A lysine on a helix of MntR, a bacterial transcriptional regulator, is met at both its backbone and its charged tip by the nanobody studied here. All the structures and binding effects that follow are computed, and none has been measured.

The target sequence is: MEEKLSKSLEDYLEAILIIKKQKGEVRVKDLMSFFNYKVSSVNQAIKQLKAKELVEHESYGNIKLTEKGKNLAKQVYKKHTLLVEFLSSILQIEQNIAERDACSFEHFIHEETYRKFKKMVKFFNKNTECLKLLQKIIGEEK

The starting nanobody is: EVQLVESGGGVVQPGGSLRLSCVASRIAYILYDVAWYRQTPGNQRDWLATIVGSDNLQYADSVKGRFTVSRDNAKNTVYLQMNSLRPEDTALYYCRDLARDYWGQGTLVTVSS

A model of the two together, with the target as the first chain:
């Protein structure tokens, strides 16, 4: 099996994808602002991602995802957004908590688990009365 | 498919304020990572501001200090508060879901005396 990418490096890939979408280019400074990290930490992460062939970075140039890096970043981002949607919109967990919980385990769930969450979100989107019933039960306190 | 809908555009005098709203059409869809853009005729869409999650805010230099992005989770709505508006802010304003690359159809802002 190939070595699994660390949570920290996956967070960097996701951030690179987000920044590329929003402004069309990604520089070290953008990642420093995104994470509120020092340049040395960001440079070290980029060096590791380059060594894994997930990004390309020229001196003074943009940071670019390779095709391999882009595919992995998209997978991470999809899992993140689905988990936040399930926890907040369906389970009605307060969004700040839902965000922290999603971040805590999104990098560790297997593809089968992700697919089941996706099916549950789809089911409740189509079956609003079932969703209302679930949310009534979850919202009751004893 | 999800549709994004912008609202709150209109005509305002220079120095005025407007608040734009971005909502999604689907009940269980959360607007999470949302970016605002604007476009004038014949030009590319310019990025203005992004909210990632609940509190990671990024702004273009051209609007820092005048524009603020925020969200109301109870209403599943993302806002762009625009203050100290100038004639050059006249444009069609769009929100974009960064996760799924959905765009709204735009809301027009006109700043004129």
């Amino acid at each position: 099996m190939e070595e699994k990418l660390s949570k920290s490096l996956e967070d960097y890939l996701e951030a690179i994808l987000i920044i590329k979408k929003q402004k069309g280019e990604v520089r070290v400074k953008d990642l420093m602002s995104f994470f509120n990290y020092k340049v040395s930490s960001v440079n070290q992460a980029i060096k590791q991602l380059k060594a894994k062939e997930l990004v390309e970075h020229e001196s003074y140039g943009n940071i670019k995802l390779t095709e391999k890096g882009k595919n992995l970043a998209k997978q991470v981002y999809k899992k993140h957004t689905l988990l936040v949607e399930f926890l907040s919109s369906i389970l009605q967990i307060e969004q700040n908590i839902a965000e922290r919980d999603a971040c805590s385990f999104e990098h560790f769930i297997h593809e089968e688990t992700y697919r089941k969450f996706k099916k549950m979100v789809k089911f409740f989107n189509k079956n609003t009365e079932c969703l209302k019933l679930l949310q009534k039960i979850i919202g009751e306190e004893k | 498919e999800v549709q994004l809908v912008e609202s709150g555009g209109g005509v305002v005098q220079p120095g005025g304020s407007l608040r734009l709203s971005c909502v999604a059409s689907r009940i269980a869809y959360i607007l999470y990572d949302v970016a605002w853009y604007r476009q004038t005729p014949g030009n590319q869409r310019d990025w203005l501001a992004t909210i990632v999650g609940s509190d990671n805010l990024q702004y273009a230099d051209s609007v820092k200090g005048r524009f603020t992005v925020s969200r109301d989770n109870a209403k599943n709505t993302v806002y762009l508060q625009m203050n100290s508006l100038r004639p050059e802010d006249t444009a069609l304003y769009y929100c974009r879901d960064l996760a799924r690359d959905y765009w709204g159809q735009g809301t027009l802002v006109t700043v004129s005396s």

Residues are numbered sequentially along each chain, without an antibody numbering scheme. The lysine is the target's K21, part of a helical site that also includes Q22, Y77, T81, E85 and E99. Each mutant is compared with the parent sequence, meaning the best design up to that point.

The binder's R100, in CDR3, forms a salt bridge with the target's E85. What does R100Y do? Predicted binding is reduced. The tyrosine only grazes the target's T81, and a neutral ring is probably a poor substitute for a flexible, positive side chain beside a glutamate.

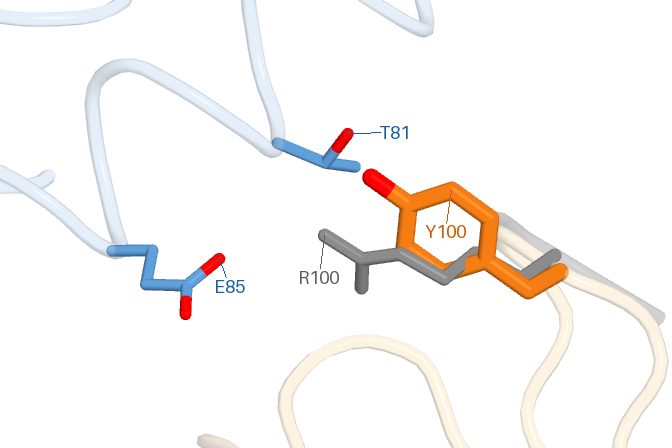
R100Y near the target's T81 and E85, with the old side chain gray, the new one orange and target residues blue. In every panel, a dashed line is a polar contact in that particular model; the text follows the consensus of the predictions, so the two can differ.

In CDR2, the binder's D55 has no lasting contact with the target. How does D55F fare? Predicted binding is essentially unchanged. The phenylalanine rests against the target's N96, but a ring on this polar side chain seems to add little, and the edit is not kept.

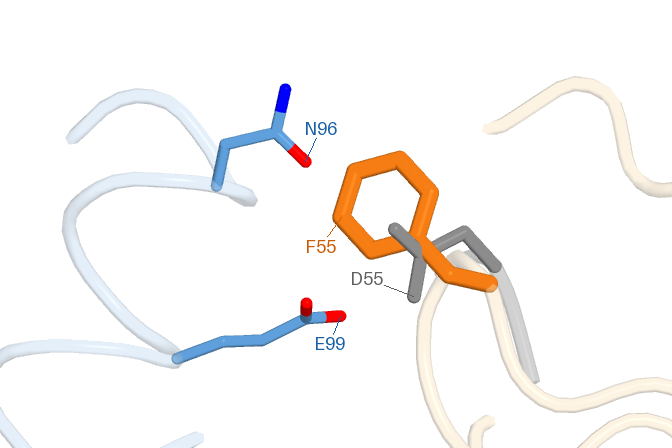
D55F with the target's N96 and E99.

What follows from T50N, at a binder CDR2 threonine that lies against the target's Q22 and hydrogen-bonds to it? The mutant is strongly disfavored by the calculation, which finds no reliable binding pose. Asparagine can also form hydrogen bonds, so threonine's compact shape and the placement of its hydroxyl may be what matters.

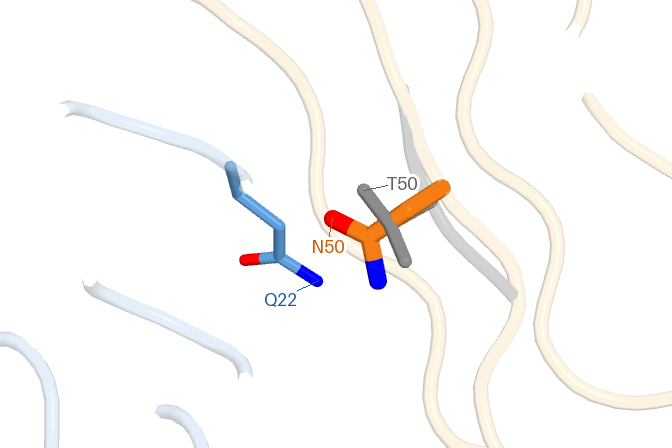
T50N with the target's Q22.

The binder's G53, also in CDR2, just brushes the target's E99. What is the effect of G53L? It is expected to reduce affinity sharply. The complex cannot be modelled with confidence, perhaps because leucine lacks room or because the loop needs a backbone shape that glycine adopts most easily.

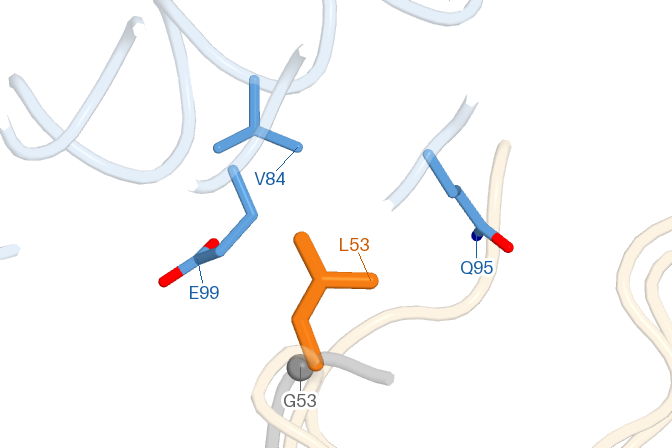
G53L with the target's V84, Q95 and E99.

In CDR3, the binder's D101 makes a salt bridge with the target's K21. How does D101S compare? The edit is computed to be unfavorable. Serine hardly reaches the lysine and has no charge to offer it, so the lost ion pair is the likely cost.

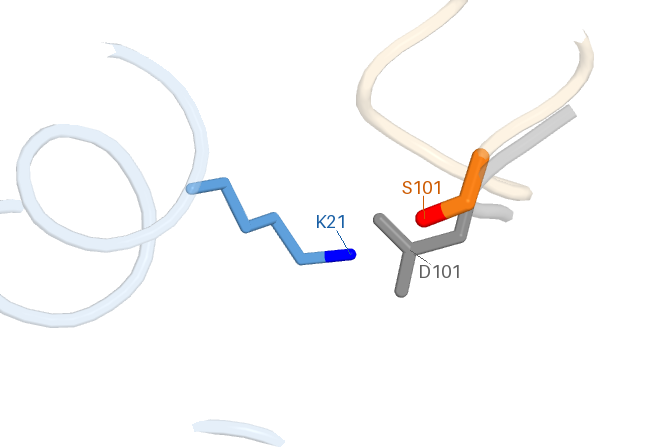
D101S with the target's K21.

What if the same aspartate, paired with the target's K21, undergoes D101F? Predicted binding is greatly reduced, and no dependable pose emerges. Phenylalanine removes the charge, as serine does, and its bulk may explain the heavier penalty.

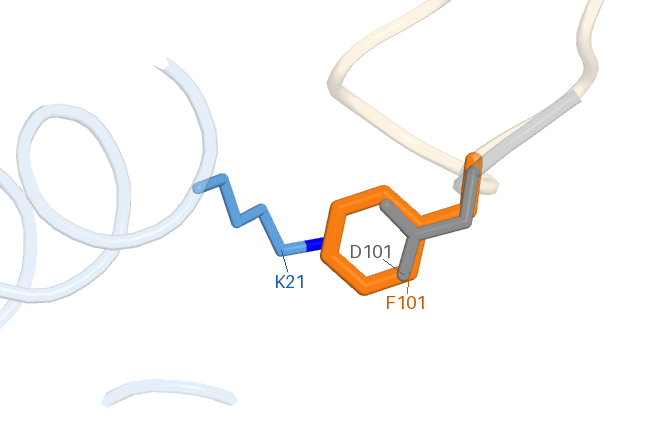
D101F laid onto the parent's pose, with the target's K21.

And what does D101E do at this partner of the target's K21? Predicted binding is improved, and the mutant becomes the parent sequence. The salt bridge remains, and the extra methylene may let the carboxylate meet the lysine at a more comfortable angle. Together, these edits suggest that the position needs a negative charge.

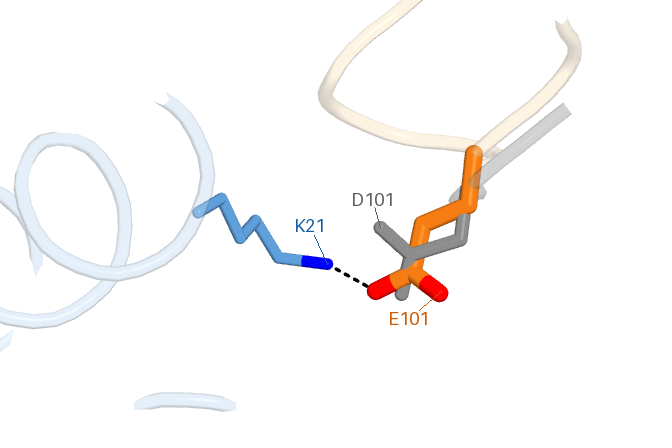
D101E with the target's K21.

The binder's A99, in CDR3, sits against the target's Y77 and T81 and hydrogen-bonds to Y77 through its backbone. What comes of A99V? The edit is expected to enhance affinity and is carried forward with D101E. Valine touches both residues but loses the backbone bond, while the binder's Y32 gains contact with the target's T81 and Q95. A slightly larger nonpolar group probably fills the space better and helps seat the neighboring CDR1.

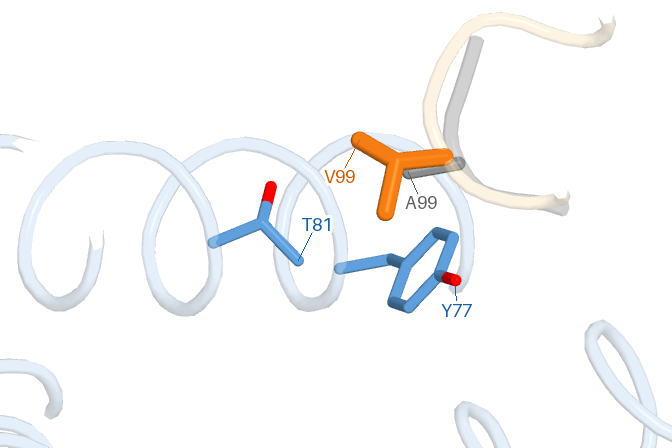
A99V with the target's Y77 and T81.

How does R100K affect a binder whose arginine still pairs with the target's E85? The calculation shows no clear preference, so arginine stays. Lysine makes no persistent target contact, and the binder's I30 trades contact with the target's E85 for S89. The salt bridge itself therefore appears dispensable. A positive charge in the vicinity may be enough, which would fit the poorer showing of tyrosine.

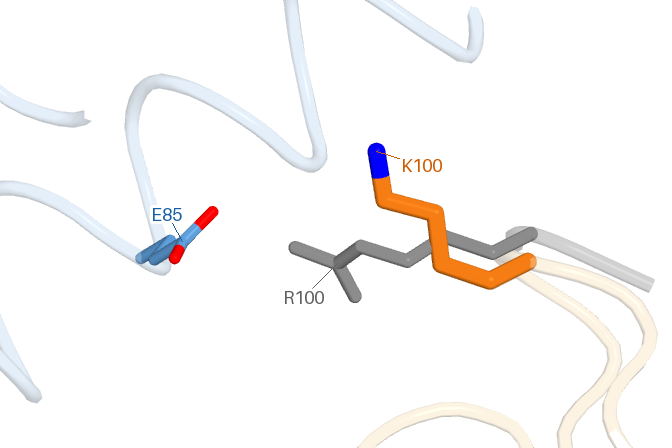
R100K with the target's E85.

The binder's L98, in CDR3, nestles against the target's K21 and Q22, with a backbone hydrogen bond to K21. What does L98F bring? It is computed to be highly unfavorable. No credible pose is found, plausibly because a broad, rigid ring cannot occupy the space that suits leucine.

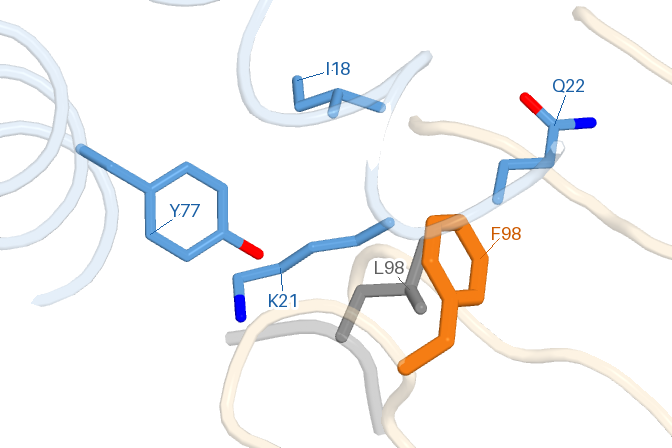
L98F with the target's I18, K21, Q22 and Y77.

What about L98I, which swaps that leucine beside the target's K21 and Q22 for its isomer? Predicted binding is again much reduced, with the pose left uncertain. Size and hydrophobicity are nearly the same, so shape is the likely issue: isoleucine branches next to the backbone, where it may disturb the loop's hold on K21.

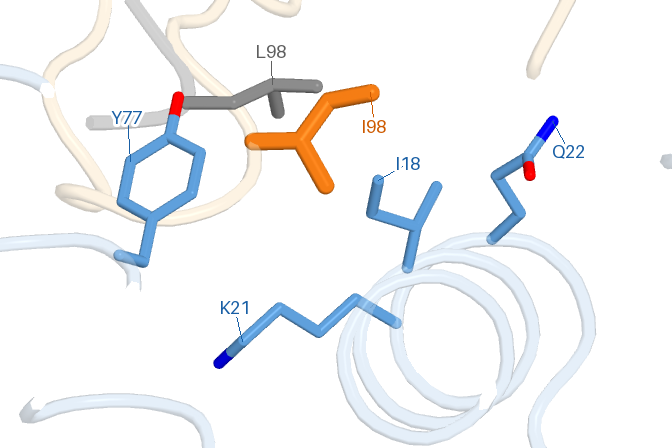
L98I with the target's I18, K21, Q22 and Y77.

The binder's V99 lies against the target's Y77 and T81. Where does V99L lead? The calculation disfavors it strongly. Leucine touches the same residues, but the binder's Y32 loses its contact with the target's Q95 and its hydrogen bond to E99. The binder's Q58 also goes from hydrogen-bonding with the target's S33 to simply touching it. Valine may fill a space that alanine underfills and leucine overfills, nudging the nanobody out of position.

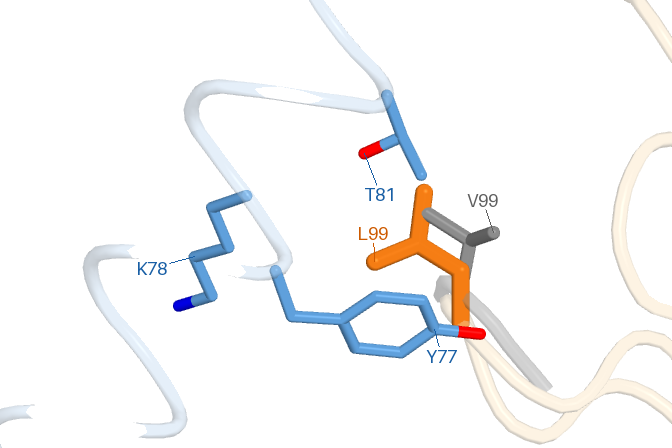
V99L with the target's Y77, K78 and T81.

In CDR1, the binder's I30 leans on the target's E85. What is the result of I30M? The edit is favored by the calculation and joins D101E and A99V in the parent sequence. Methionine keeps the E85 contact and also reaches the target's V84, while the binder's S54 gains a hydrogen bond to the target's Q95. The longer, flexible chain probably helps by covering valine's nonpolar surface.

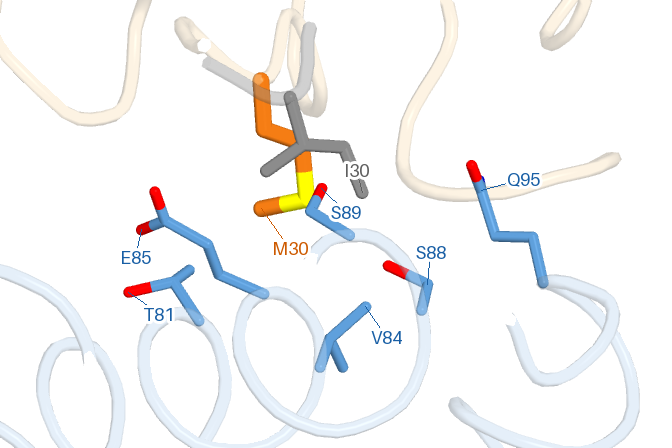
I30M with the target's T81, V84, E85, S88, S89 and Q95.

The binder's T50 still hydrogen-bonds to the target's Q22. How does T50D turn out? A large reduction in affinity is expected, and the model settles on no trustworthy pose. Aspartate resembles asparagine in shape and adds a charge that may be costly to bury. Both results point to a need for threonine's particular geometry.

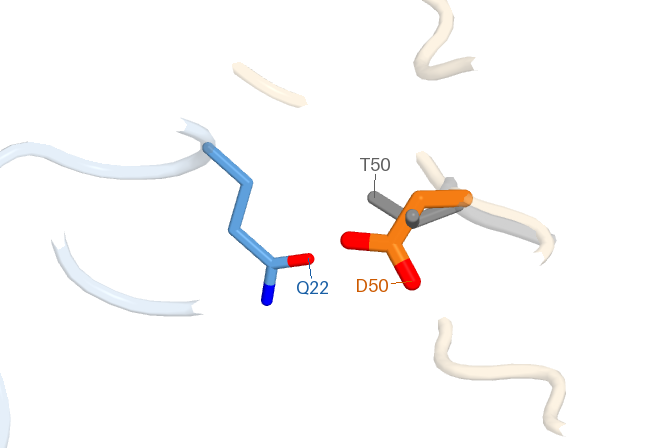
T50D laid onto the parent's pose, with the target's Q22.

The binder's D55 remains without a steady partner on the target. What does D55F do in the current parent sequence? Predicted binding stays about level, and aspartate is retained. The ring again meets the target's N96, while hydrogen bonds disappear from the binder's Y32 to the target's E99 and from the binder's S54 and N73 to the target's Q95. The new contact may offset these losses, or the bonds may individually be worth little.

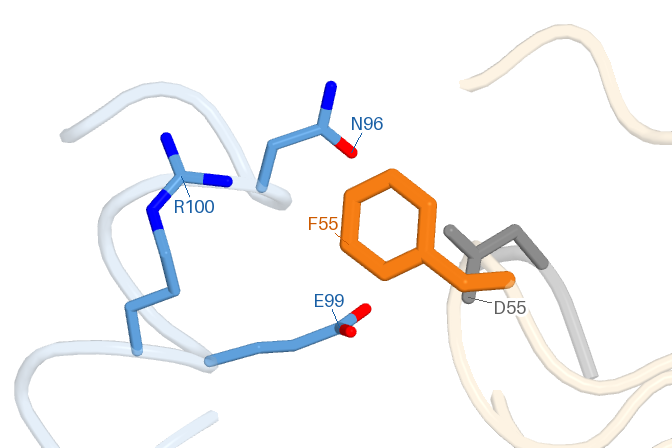
D55F with the target's N96, E99 and R100.

The binder's D33, in CDR1, rests on the target's Y77 and hydrogen-bonds to it. What happens with D33E? The edit is computed to be very unfavorable. Glutamate keeps both interactions and adds contact with the target's I18, but the binder's Y32 and N73 no longer lie against the target's Q95, and Y32 loses its bond to E99. The extra length may displace CDR1, so the same edit can suit one aspartate and be too long for another.

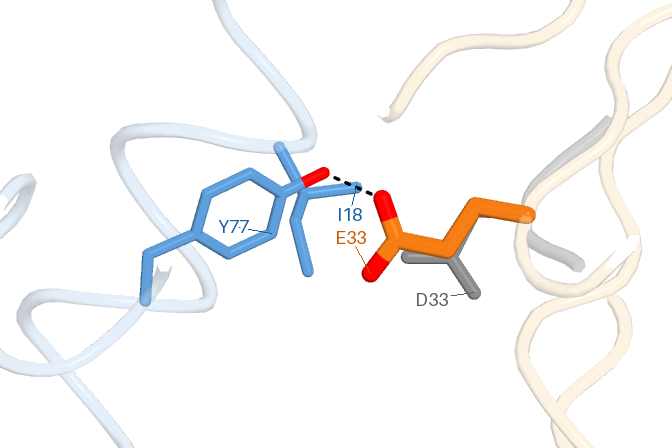
D33E with the target's I18 and Y77.

The best design overall carries I30M, A99V and D101E. Its predicted binding is greatly improved over the start, and its interface is modelled with confidence.

Its sequence is: EVQLVESGGGVVQPGGSLRLSCVASRIAYMLYDVAWYRQTPGNQRDWLATIVGSDNLQYADSVKGRFTVSRDNAKNTVYLQMNSLRPEDTALYYCRDLVREYWGQGTLVTVSS

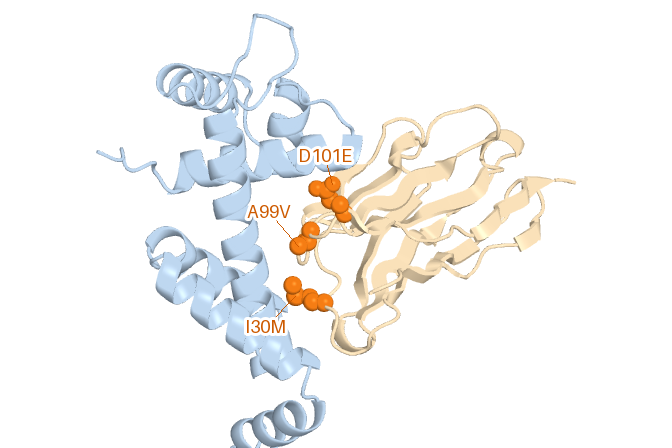
The whole final complex, with the target pale blue, the binder pale orange and the side chains that differ from the start as orange spheres.

Against this target, the predictions favor close fit around the target's K21 and Q22: an acid at binder position 101, preferably glutamate, leucine at 98 and threonine at 50. Near the target's Y77 and T81, they favor a short aspartate at binder position 33 and valine at 99, while methionine at 30 extends the interface to the target's V84. The binder's Y32, against the target's H80, V84 and E99, and its V52, against the target's I18 and F34, also supply contacts, although no mutant tests them.

Binder position 100 accepts either arginine or lysine in the calculation, and position 55 either aspartate or phenylalanine. The edits to avoid, on these predictions, are those that remove the charge at 101, put tyrosine at 100, place leucine on the glycine at 53, reshape 50 or 98, or lengthen the aspartate at 33 or the valine at 99. A new contact is no guarantee of better predicted binding, and a longer side chain appears to help only where it leaves its neighbors well seated.